# Substitutions in an antibody Fv against a glutaredoxin domain

The modelled Fv covered a largely helical surface, rich in basic and aromatic side chains, on a glutaredoxin domain-containing protein from Methylophaga. All structures and binding outcomes were computed, not measured.

Target: MGRLLIILGLFIGLSQLNLVQDVVNPPRDFSTLKYEPVVLYSTSWCGYCAKTRRFFERNKINYVEYDIEKSATAKREYDNLGGGGVPLVLVDRQLVRGYNPSLVVQFLDEFAAKTKQQAS

Starting design: VH: QVQLVQSGGEVKKPGASVKVSCKASGYTFTDHYNSWVRQAPGQGLEWMGWIFVPIGQTNYEQKFQGRVTMTTDTSTGTAYMELRSLTSDDTAVYYCARENFGDSEDDFYFALDVWGQGTTVTVSS VL: DIQLTQSPDSLAVSLGERATINCKSSQSLYYSSTNKNDLAWYQQKPGQPPKLLIYWASTRASGVPDRFSGSGSGTDFTLTISSLQAEDVAVYYCQQTSKLPFTFGGGTKVDIK

The predicted pose of the binder on its target:
Amino acid sequence: MGRLLIILGLFIGLSQLNLVQDVVNPPRDFSTLKYEPVVLYSTSWCGYCAKTRRFFERNKINYVEYDIEKSATAKREYDNLGGGGVPLVLVDRQLVRGYNPSLVVQFLDEFAAKTKQQAS
Amino acid sequence: QVQLVQSGGEVKKPGASVKVSCKASGYTFTDHYNSWVRQAPGQGLEWMGWIFVPIGQTNYEQKFQGRVTMTTDTSTGTAYMELRSLTSDDTAVYYCARENFGDSEDDFYFALDVWGQGTTVTVSS
Amino acid sequence: DIQLTQSPDSLAVSLGERATINCKSSQSLYYSSTNKNDLAWYQQKPGQPPKLLIYWASTRASGVPDRFSGSGSGTDFTLTISSLQAEDVAVYYCQQTSKLPFTFGGGTKVDIK
């Protein structure tokens, strides 16, 4: 009940339509975010990881990458997130499994909106 | 039967705008970049910019920043490029092209592998 | 911005002879995540749109004849036509897709001698 009411509150706050329109109209520039909310768990040989890195770079999305074969700490974090294959992406602690640009951008837009509200 | 079919040629006066359409068929339009390249008479190829169709993100070459808008209509599989404040220096053939960024791990070689036929835009008084 | 310099600007080659076109990049085009160089070669015949020949510096696109080959790595790249045919008369362009903006070389016109 509380989580549903919070979700409905976010939709009822549809004065956020201005935020959606702002995102649709001007080109996005994620390089100006105040901190880097994106974490990538990967391997060096993974083709979809390479595709995900390229997506981040070409869209100016800053990220921190952990190679789960090169870091035991990264492997444990990956396993604690449920594993299930690479790439595994966190955007502001929200999980994105596999190569999924639309969901990454959705979560980045939500993060940017939260940051803008706190700064005002 | 992968193809890009562009709108017909146009004659414009200085100061006007032009909007070129590019209809995609035979592939998943929403998996790729759509790029625009122009070629002035007797000159080489000039990259103008692109749109990453899955998310609508654009990047424009600096000289076109502020005068170009690239958009898509994913329901029809059509890309658009609008160039405003035309001058005679904008007389060129305008090409749309697919930059390969497909849905497999081996299918993102970032080259313009499908080209439209070109749209001639002539800007004259 | 990455500058691509093609050489020569034009060349004339006898039928059946080798044509060699160079492209030099101001920055490395090697991308370690794929172990590929983000360089493509295009052919443009008179009155036609460009056509992709080579991607990743050395990988031939589908349907491109074996006489076309690409080589090189980092900053120095070569397109070779091993036995020039009449239908190969065209302007050839290199393009880098490593870093925005995705610049083209100036082109090399190939004619029959």
């Amino acid at each position: 009940m509380g989580r549903l009411l919070i979700i409905l509150g976010l939709f009822i706050g549809l004065s956020q339509l201005n935020l959606v329109q702002d995102v649709v109209n001007p080109p996005r520039d994620f390089s100006t975010l105040k901190y880097e909310p994106v974490v990538l768990y990967s391997t060096s040989w993974c083709g979809y990881c390479a595709k995900t890195r390229r997506f981040f770079e070409r869209n100016k999305i800053n990220y921190v990458e952990y190679d789960i074969e090169k870091s035991a700490t990264a492997k444990r974090e990956y396993d604690n997130l449920g594993g299930g294959g690479v790439p595994l992406v966190l955007v502001d602690r929200q999980l994105v499994r596999g190569y999924n640009p639309s969901l990454v951008v959705q979560f980045l837009d939500e993060f940017a909106a939260k940051t803008k509200q706190q700064a005002s | 039967q992968v193809q890009l079919v562009q709108s017909g040629g146009e004659v414009k006066k200085p100061g006007a705008s032009v909007k070129v359409s590019c209809k995609a068929s035979g592939y998943t339009f929403t998996d790729h970049y759509n790029s625009w390249v122009r070629q002035a008479p007797g000159q080489g190829l000039e990259w103008m910019g692109w749109i990453f169709v899955p998310i609508g993100q654009t990047n424009y070459e600096q000289k076109f920043q502020g005068r170009v808008t690239m958009t898509t209509d994913t329901s029809t599989g059509t890309a658009y490029m609008e160039l405003r404040s035309l001058t005679s220096d904008d007389t060129a053939v305008y090409y749309c092209a697919r930059e390969n960024f497909g849905d497999s791990e081996d299918d993102f070689y970032f080259a313009l592998d499908v080209w439209g036929q070109g749209t001639t835009v002539t800007v004259s008084s | 911005d990455i500058q691509l310099t093609q050489s020569p600007d034009s060349l004339a080659v006898s039928l059946g002879e080798r044509a060699t076109i160079n492209c030099k990049s101001s920055q490395s085009l090697y991308y370690s995540s794929t172990n590929k160089n983000d360089l493509a070669w295009y052919q443009q015949k008179p009155g036609q749109p460009p056509k992709l020949l080579i991607y990743w510096a050395s990988t031939r696109a589908s349907g491109v004849p074996d006489r076309f080959s690409g080589s090189g790595s980092g900053t120095d790249f070569t397109l070779t036509i091993s036995s020039l045919q009449a239908e190969d008369v065209a302007v050839y362009y290199c393009q880098q897709t490593s870093k925005l903006p995705f610049t083209f070389g100036g082109g090399t016109k190939v004619d029959i001698k």

Binder residues are labelled HC (heavy chain) or LC (light chain), and unlabelled residues belong to the target. Numbering is sequential along each chain.

## CDR-H2 and the edges of the site

The first mutant had threonine in place of HC Ile55 and tyrosine in place of HC Phe108. The isoleucine had rested against Phe55, Pro101 and Val105, its backbone hydrogen-bonded to Arg28, while the phenylalanine had covered Ala50 and Lys51. All told, this mutant was predicted to bind far more weakly than the starting design. It could not be placed reliably on the target, and neither substitution could be blamed separately.

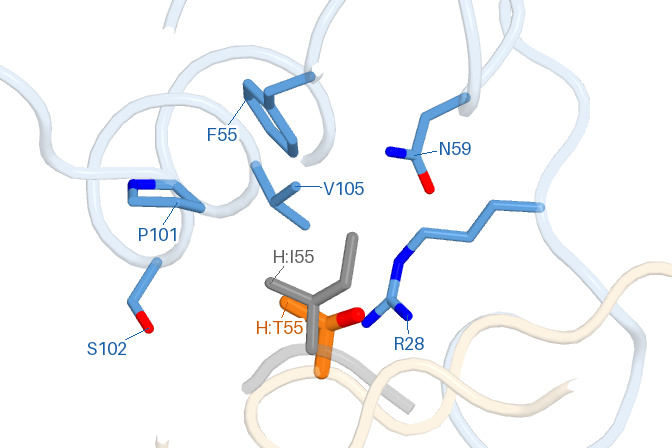
Threonine (orange) in place of HC Ile55 (gray), overlaid on the earlier pose, with target residues including Arg28, Phe55 and Pro101 in blue. Here and below, any dashes link polar atoms that lie close in one sampled model; a bond that most other predictions lack is treated as absent in the text.

Next came isoleucine in place of HC Pro54, which had grazed Ser102. After this substitution, the modelled binder held the target more tightly than the starting design did, and the change was kept. The isoleucine only brushed Pro101 and Ser102, so contacts did not explain the gain.

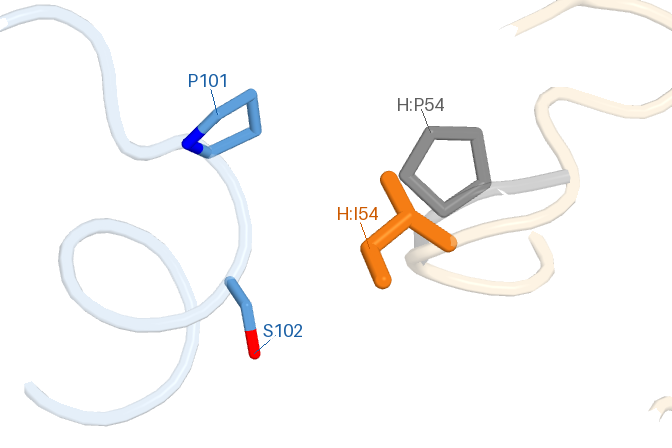
Isoleucine in place of HC Pro54, near Pro101 and Ser102.

Glutamate was tried in place of LC Tyr31, which had lain against Arg54 and Glu57 and hydrogen-bonded to the latter. With this substitution, predicted binding fell far below that of the best design so far. No dependable pose emerged, but glutamate may have reached far enough to be repelled by Glu57.

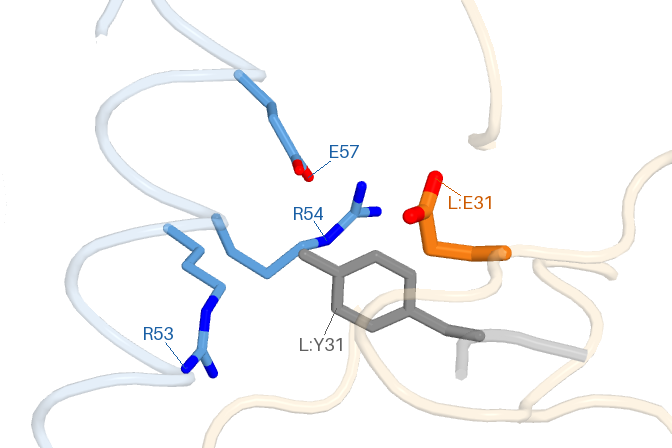
Glutamate in place of LC Tyr31, with Arg53, Arg54 and Glu57.

## The aromatic patch and the Arg28 loop

Another mutant carried tryptophan in place of HC Phe101, which had contacted Lys51, Arg54, Phe55 and Tyr99, with a backbone hydrogen bond to Lys51. The computed effect was favorable, and this became the best design so far. Tryptophan preserved those contacts and added a hydrogen bond to Tyr99, probably benefiting from a ring NH that phenylalanine lacks.

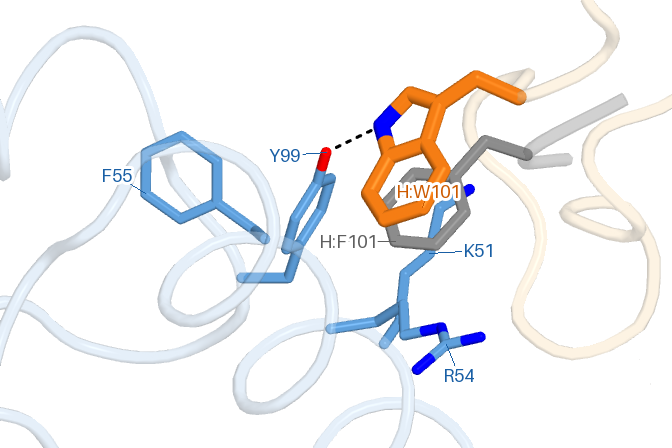
Tryptophan in place of HC Phe101, among Lys51, Arg54, Phe55 and Tyr99.

Glutamate was then put in place of HC Gln57, which had touched Arg28 and Asn59 and hydrogen-bonded to the Arg28 backbone. In this mutant, the predicted hold was far weaker than in the best design so far. The pose was uncertain, although the loss of the amide's hydrogen-bond donor offered a plausible cause.

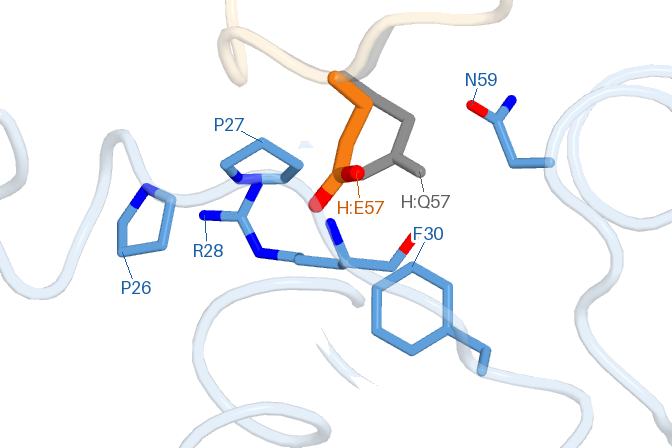
Glutamate in place of HC Gln57, overlaid on the earlier pose near Arg28, Phe30 and Asn59.

## The helix from Gly47 to Arg58

Aspartate in place of HC Gly56 was paired with leucine in place of LC Ser98. The glycine had skimmed Asn25 and Arg28, and the serine's backbone had hydrogen-bonded to Arg58. Overall, the mutant was expected to bind more weakly than the best design so far. The aspartate only grazed Arg28, and the leucine Arg54. Lost hydrogen bonds to Arg58 and Tyr48 may have outweighed new packing and a salt bridge from HC Glu99 to Arg58.

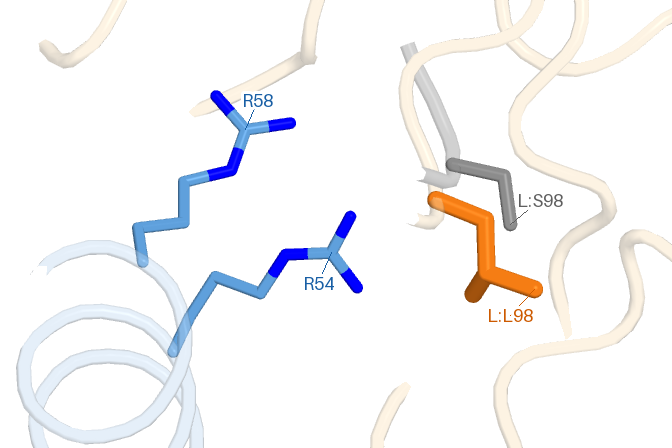
Leucine in place of LC Ser98, near Arg54 and Arg58.

The next pair was proline in place of HC Glu105 and glutamate in place of LC Leu100. HC Glu105 had lain against Gly47 and Tyr48, hydrogen-bonding to the latter's backbone, while the leucine had scarcely reached Arg58. After both substitutions, the binder was predicted to hold on more tightly than the best design so far, and both were carried forward. Proline kept the packing without the hydrogen bond, and two backbone bonds to Lys51 disappeared. Arg58 gained salt bridges to LC Glu100 and HC Glu99 and contact with HC Tyr33. Charge pairing may have helped, but neither substitution was tested alone.

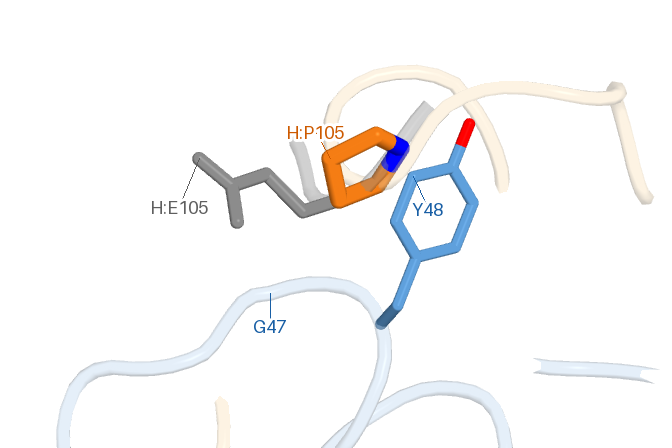
Proline in place of HC Glu105, beside Gly47 and Tyr48.

## The flanks under CDR-H2 and CDR-L1

Tyrosine in place of HC Ile55 was combined with glutamate in place of LC Tyr31. The isoleucine had contacted Arg28, Pro101 and Val105, and LC Tyr31 had engaged Arg54 and Glu57. When both were replaced, computed binding dropped far below that of the best design so far, with no trustworthy pose. The glutamate had already been very damaging alone, so the new tyrosine's effect remained unknown.

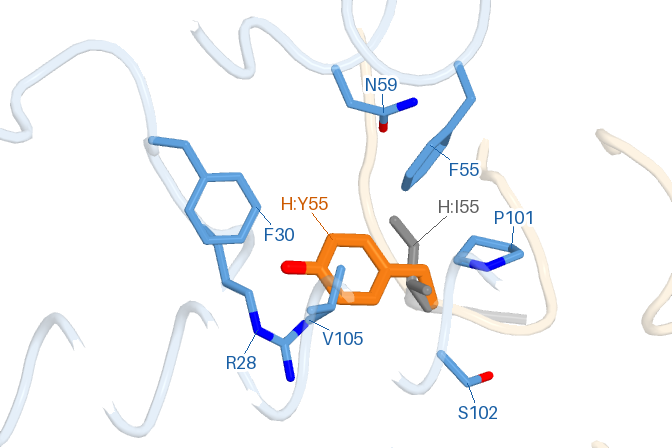
Tyrosine in place of HC Ile55, overlaid on the earlier pose near Arg28, Phe55, Pro101 and Val105.

A triple mutant had tyrosine in place of HC Phe52, leucine in place of LC Ser98 and aspartate in place of LC Glu100. The old residues had, respectively, covered Phe55 and Pro101, made a backbone hydrogen bond to Arg54, and formed a salt bridge with Arg58. The predicted effect was favorable, making this the best design so far. All those contacts persisted, HC Tyr52 added a hydrogen bond to Tyr99, and HC Ile55 regained contact with Phe55. The new hydroxyl possibly contributed, though its share was not isolated.

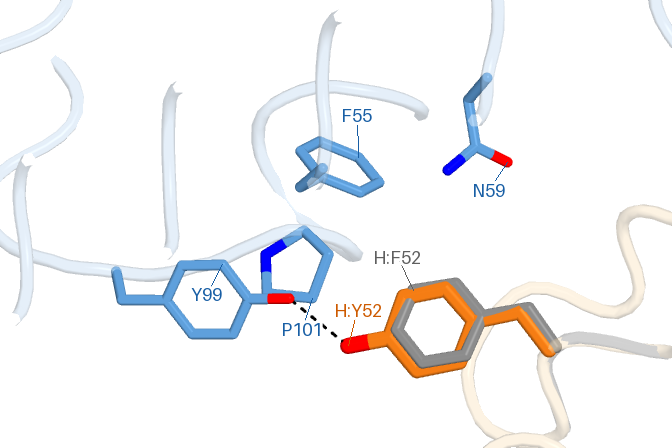
Tyrosine in place of HC Phe52, with Phe55, Asn59, Tyr99 and Pro101.

Phenylalanine in place of HC Tyr52, the partner of Phe55, Tyr99 and Pro101, came with aspartate in place of LC Tyr31, the partner of Arg54 and Glu57. In this mutant, the modelled hold was essentially unchanged, and the best design so far stood. The hydrogen bonds from HC Tyr52 and HC Trp101 to Tyr99 vanished, while the aspartate formed a salt bridge with Arg54 that may have compensated. Being shorter than glutamate, aspartate perhaps avoided repulsion from Glu57.

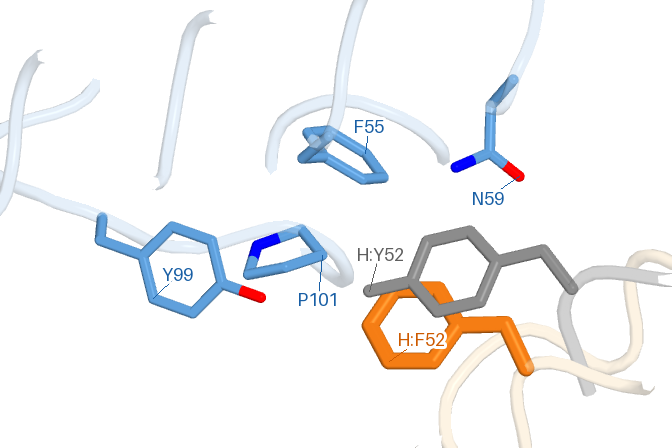
Phenylalanine in place of HC Tyr52, with Phe55, Asn59, Tyr99 and Pro101.

Leucine was tried in place of HC Gln57, which had leaned on Arg28 and hydrogen-bonded to its backbone. On balance, the mutant was predicted to bind more weakly than the best design so far. Leucine touched Arg28, Phe30 and Asn59, but packing apparently could not replace the hydrogen bond, consistent with the glutamate result at this position.

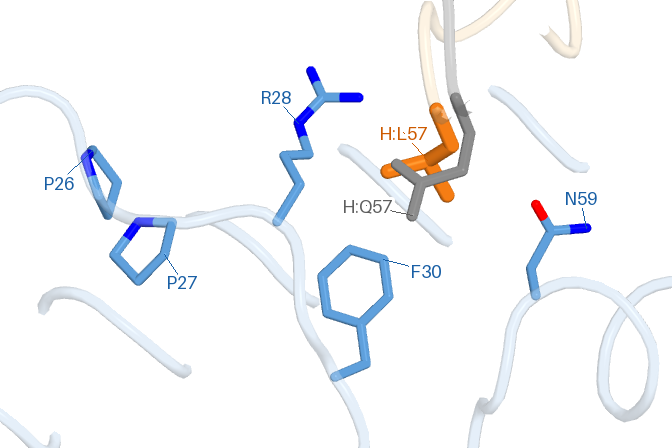
Leucine in place of HC Gln57, near Arg28, Phe30 and Asn59.

## Around Arg53, Arg54 and Arg58

Proline in place of HC Phe110 accompanied tyrosine in place of LC Thr97. Both old residues had met Arg54, the first by packing and the second through a backbone hydrogen bond. After these substitutions, the modelled binder gripped more tightly than the best design so far, and both were kept. Those contacts survived, and HC Trp101 traded packing against Tyr99 for packing against Arg58. LC Leu98 lost its bond to Arg54 and LC Asp100 its salt bridge, leaving the gain unexplained by contacts.

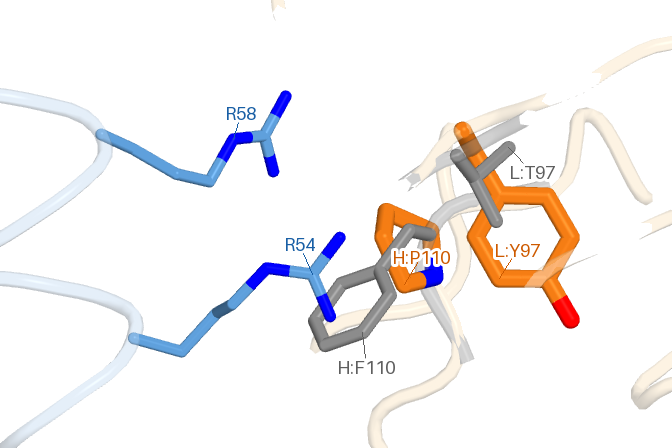
Proline in place of HC Phe110 and tyrosine in place of LC Thr97, with Arg54 and Arg58.

Alanines were put in place of HC Ser104, which had brushed Tyr48, and HC Pro110, which had rested on Arg54. With these substitutions, predicted binding stayed about level with the best design so far, and neither was kept. The alanines lightly touched Tyr48 and Arg58, respectively. New packing of HC Ile54 against Pro101 and a restored backbone bond from LC Leu98 to Arg54 may have offset the lost contact.

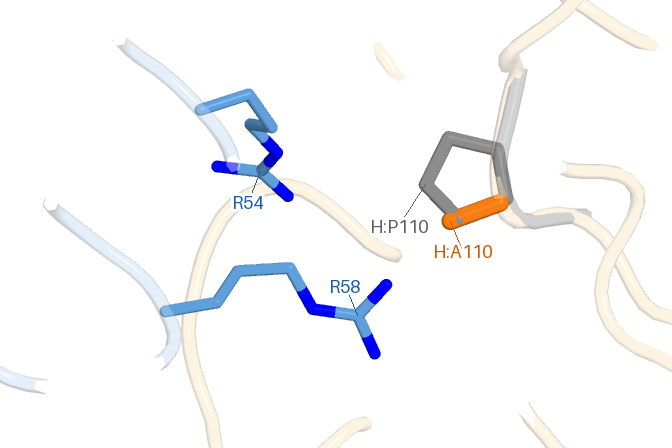
Alanine in place of HC Pro110, near Arg54 and Arg58.

Valine in place of HC Ile54, which had skimmed Pro101 and Ser102, was paired with proline in place of LC Ser33, which had hydrogen-bonded to Arg53. The computed effect was negligible, and the best design so far was retained. Valine made the same light contacts, while proline lay against Arg53, suggesting that the serine's hydrogen bond was replaceable.

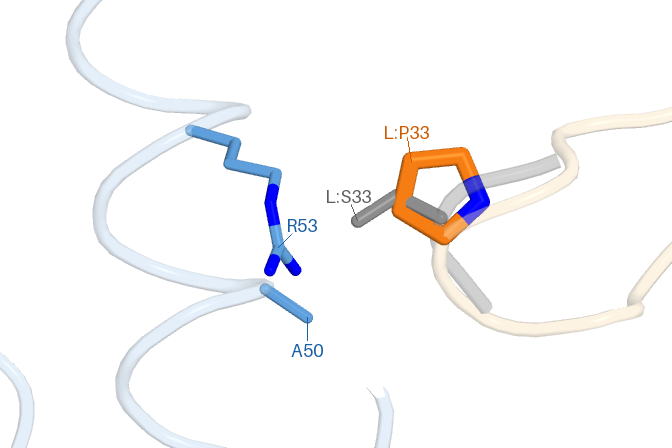
Proline in place of LC Ser33, beside Ala50 and Arg53.

## The interface as a whole

The best design overall carried HC Tyr52, HC Ile54, HC Trp101, HC Pro105, HC Pro110, LC Tyr97, LC Leu98 and LC Asp100. It was predicted to bind far more strongly than the starting design, with a confidently modelled interface.

Final design: VH: QVQLVQSGGEVKKPGASVKVSCKASGYTFTDHYNSWVRQAPGQGLEWMGWIYVIIGQTNYEQKFQGRVTMTTDTSTGTAYMELRSLTSDDTAVYYCARENWGDSPDDFYPALDVWGQGTTVTVSS VL: DIQLTQSPDSLAVSLGERATINCKSSQSLYYSSTNKNDLAWYQQKPGQPPKLLIYWASTRASGVPDRFSGSGSGTDFTLTISSLQAEDVAVYYCQQYLKDPFTFGGGTKVDIK

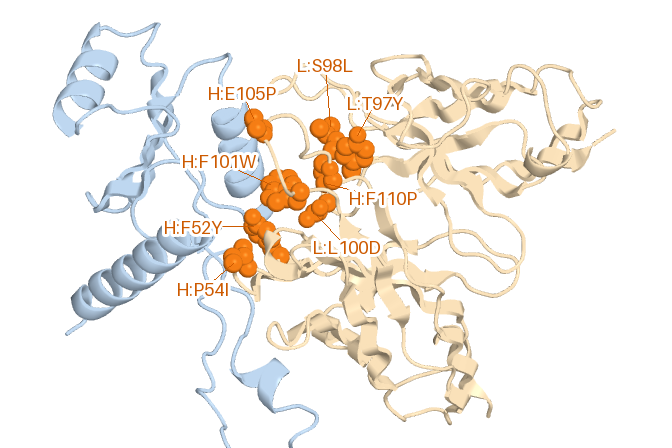
The final complex, with the target pale blue, the binder pale orange and side chains that differ from the start as orange spheres.

The predictions favored a binder that covered Phe55 with aromatic side chains able to hydrogen-bond to Tyr99, most clearly HC Trp101 and less certainly HC Tyr52, with hydrophobic HC Ile55 over Pro101 and Val105. Around Arg54 and Arg58, the favored design combined acids (LC Asp38, HC Glu99) with aromatic rings (LC Tyr31, HC Tyr33, HC Trp50). The predictions also preferred a hydrogen-bond donor at HC position 57 and a branched aliphatic residue at HC position 54, whereas HC position 110 needed no large ring. They argued against glutamate or leucine in place of HC Gln57 and against glutamate in place of LC Tyr31. Even on this basic surface, an added acid appeared to suit only positions where it could pair with an arginine.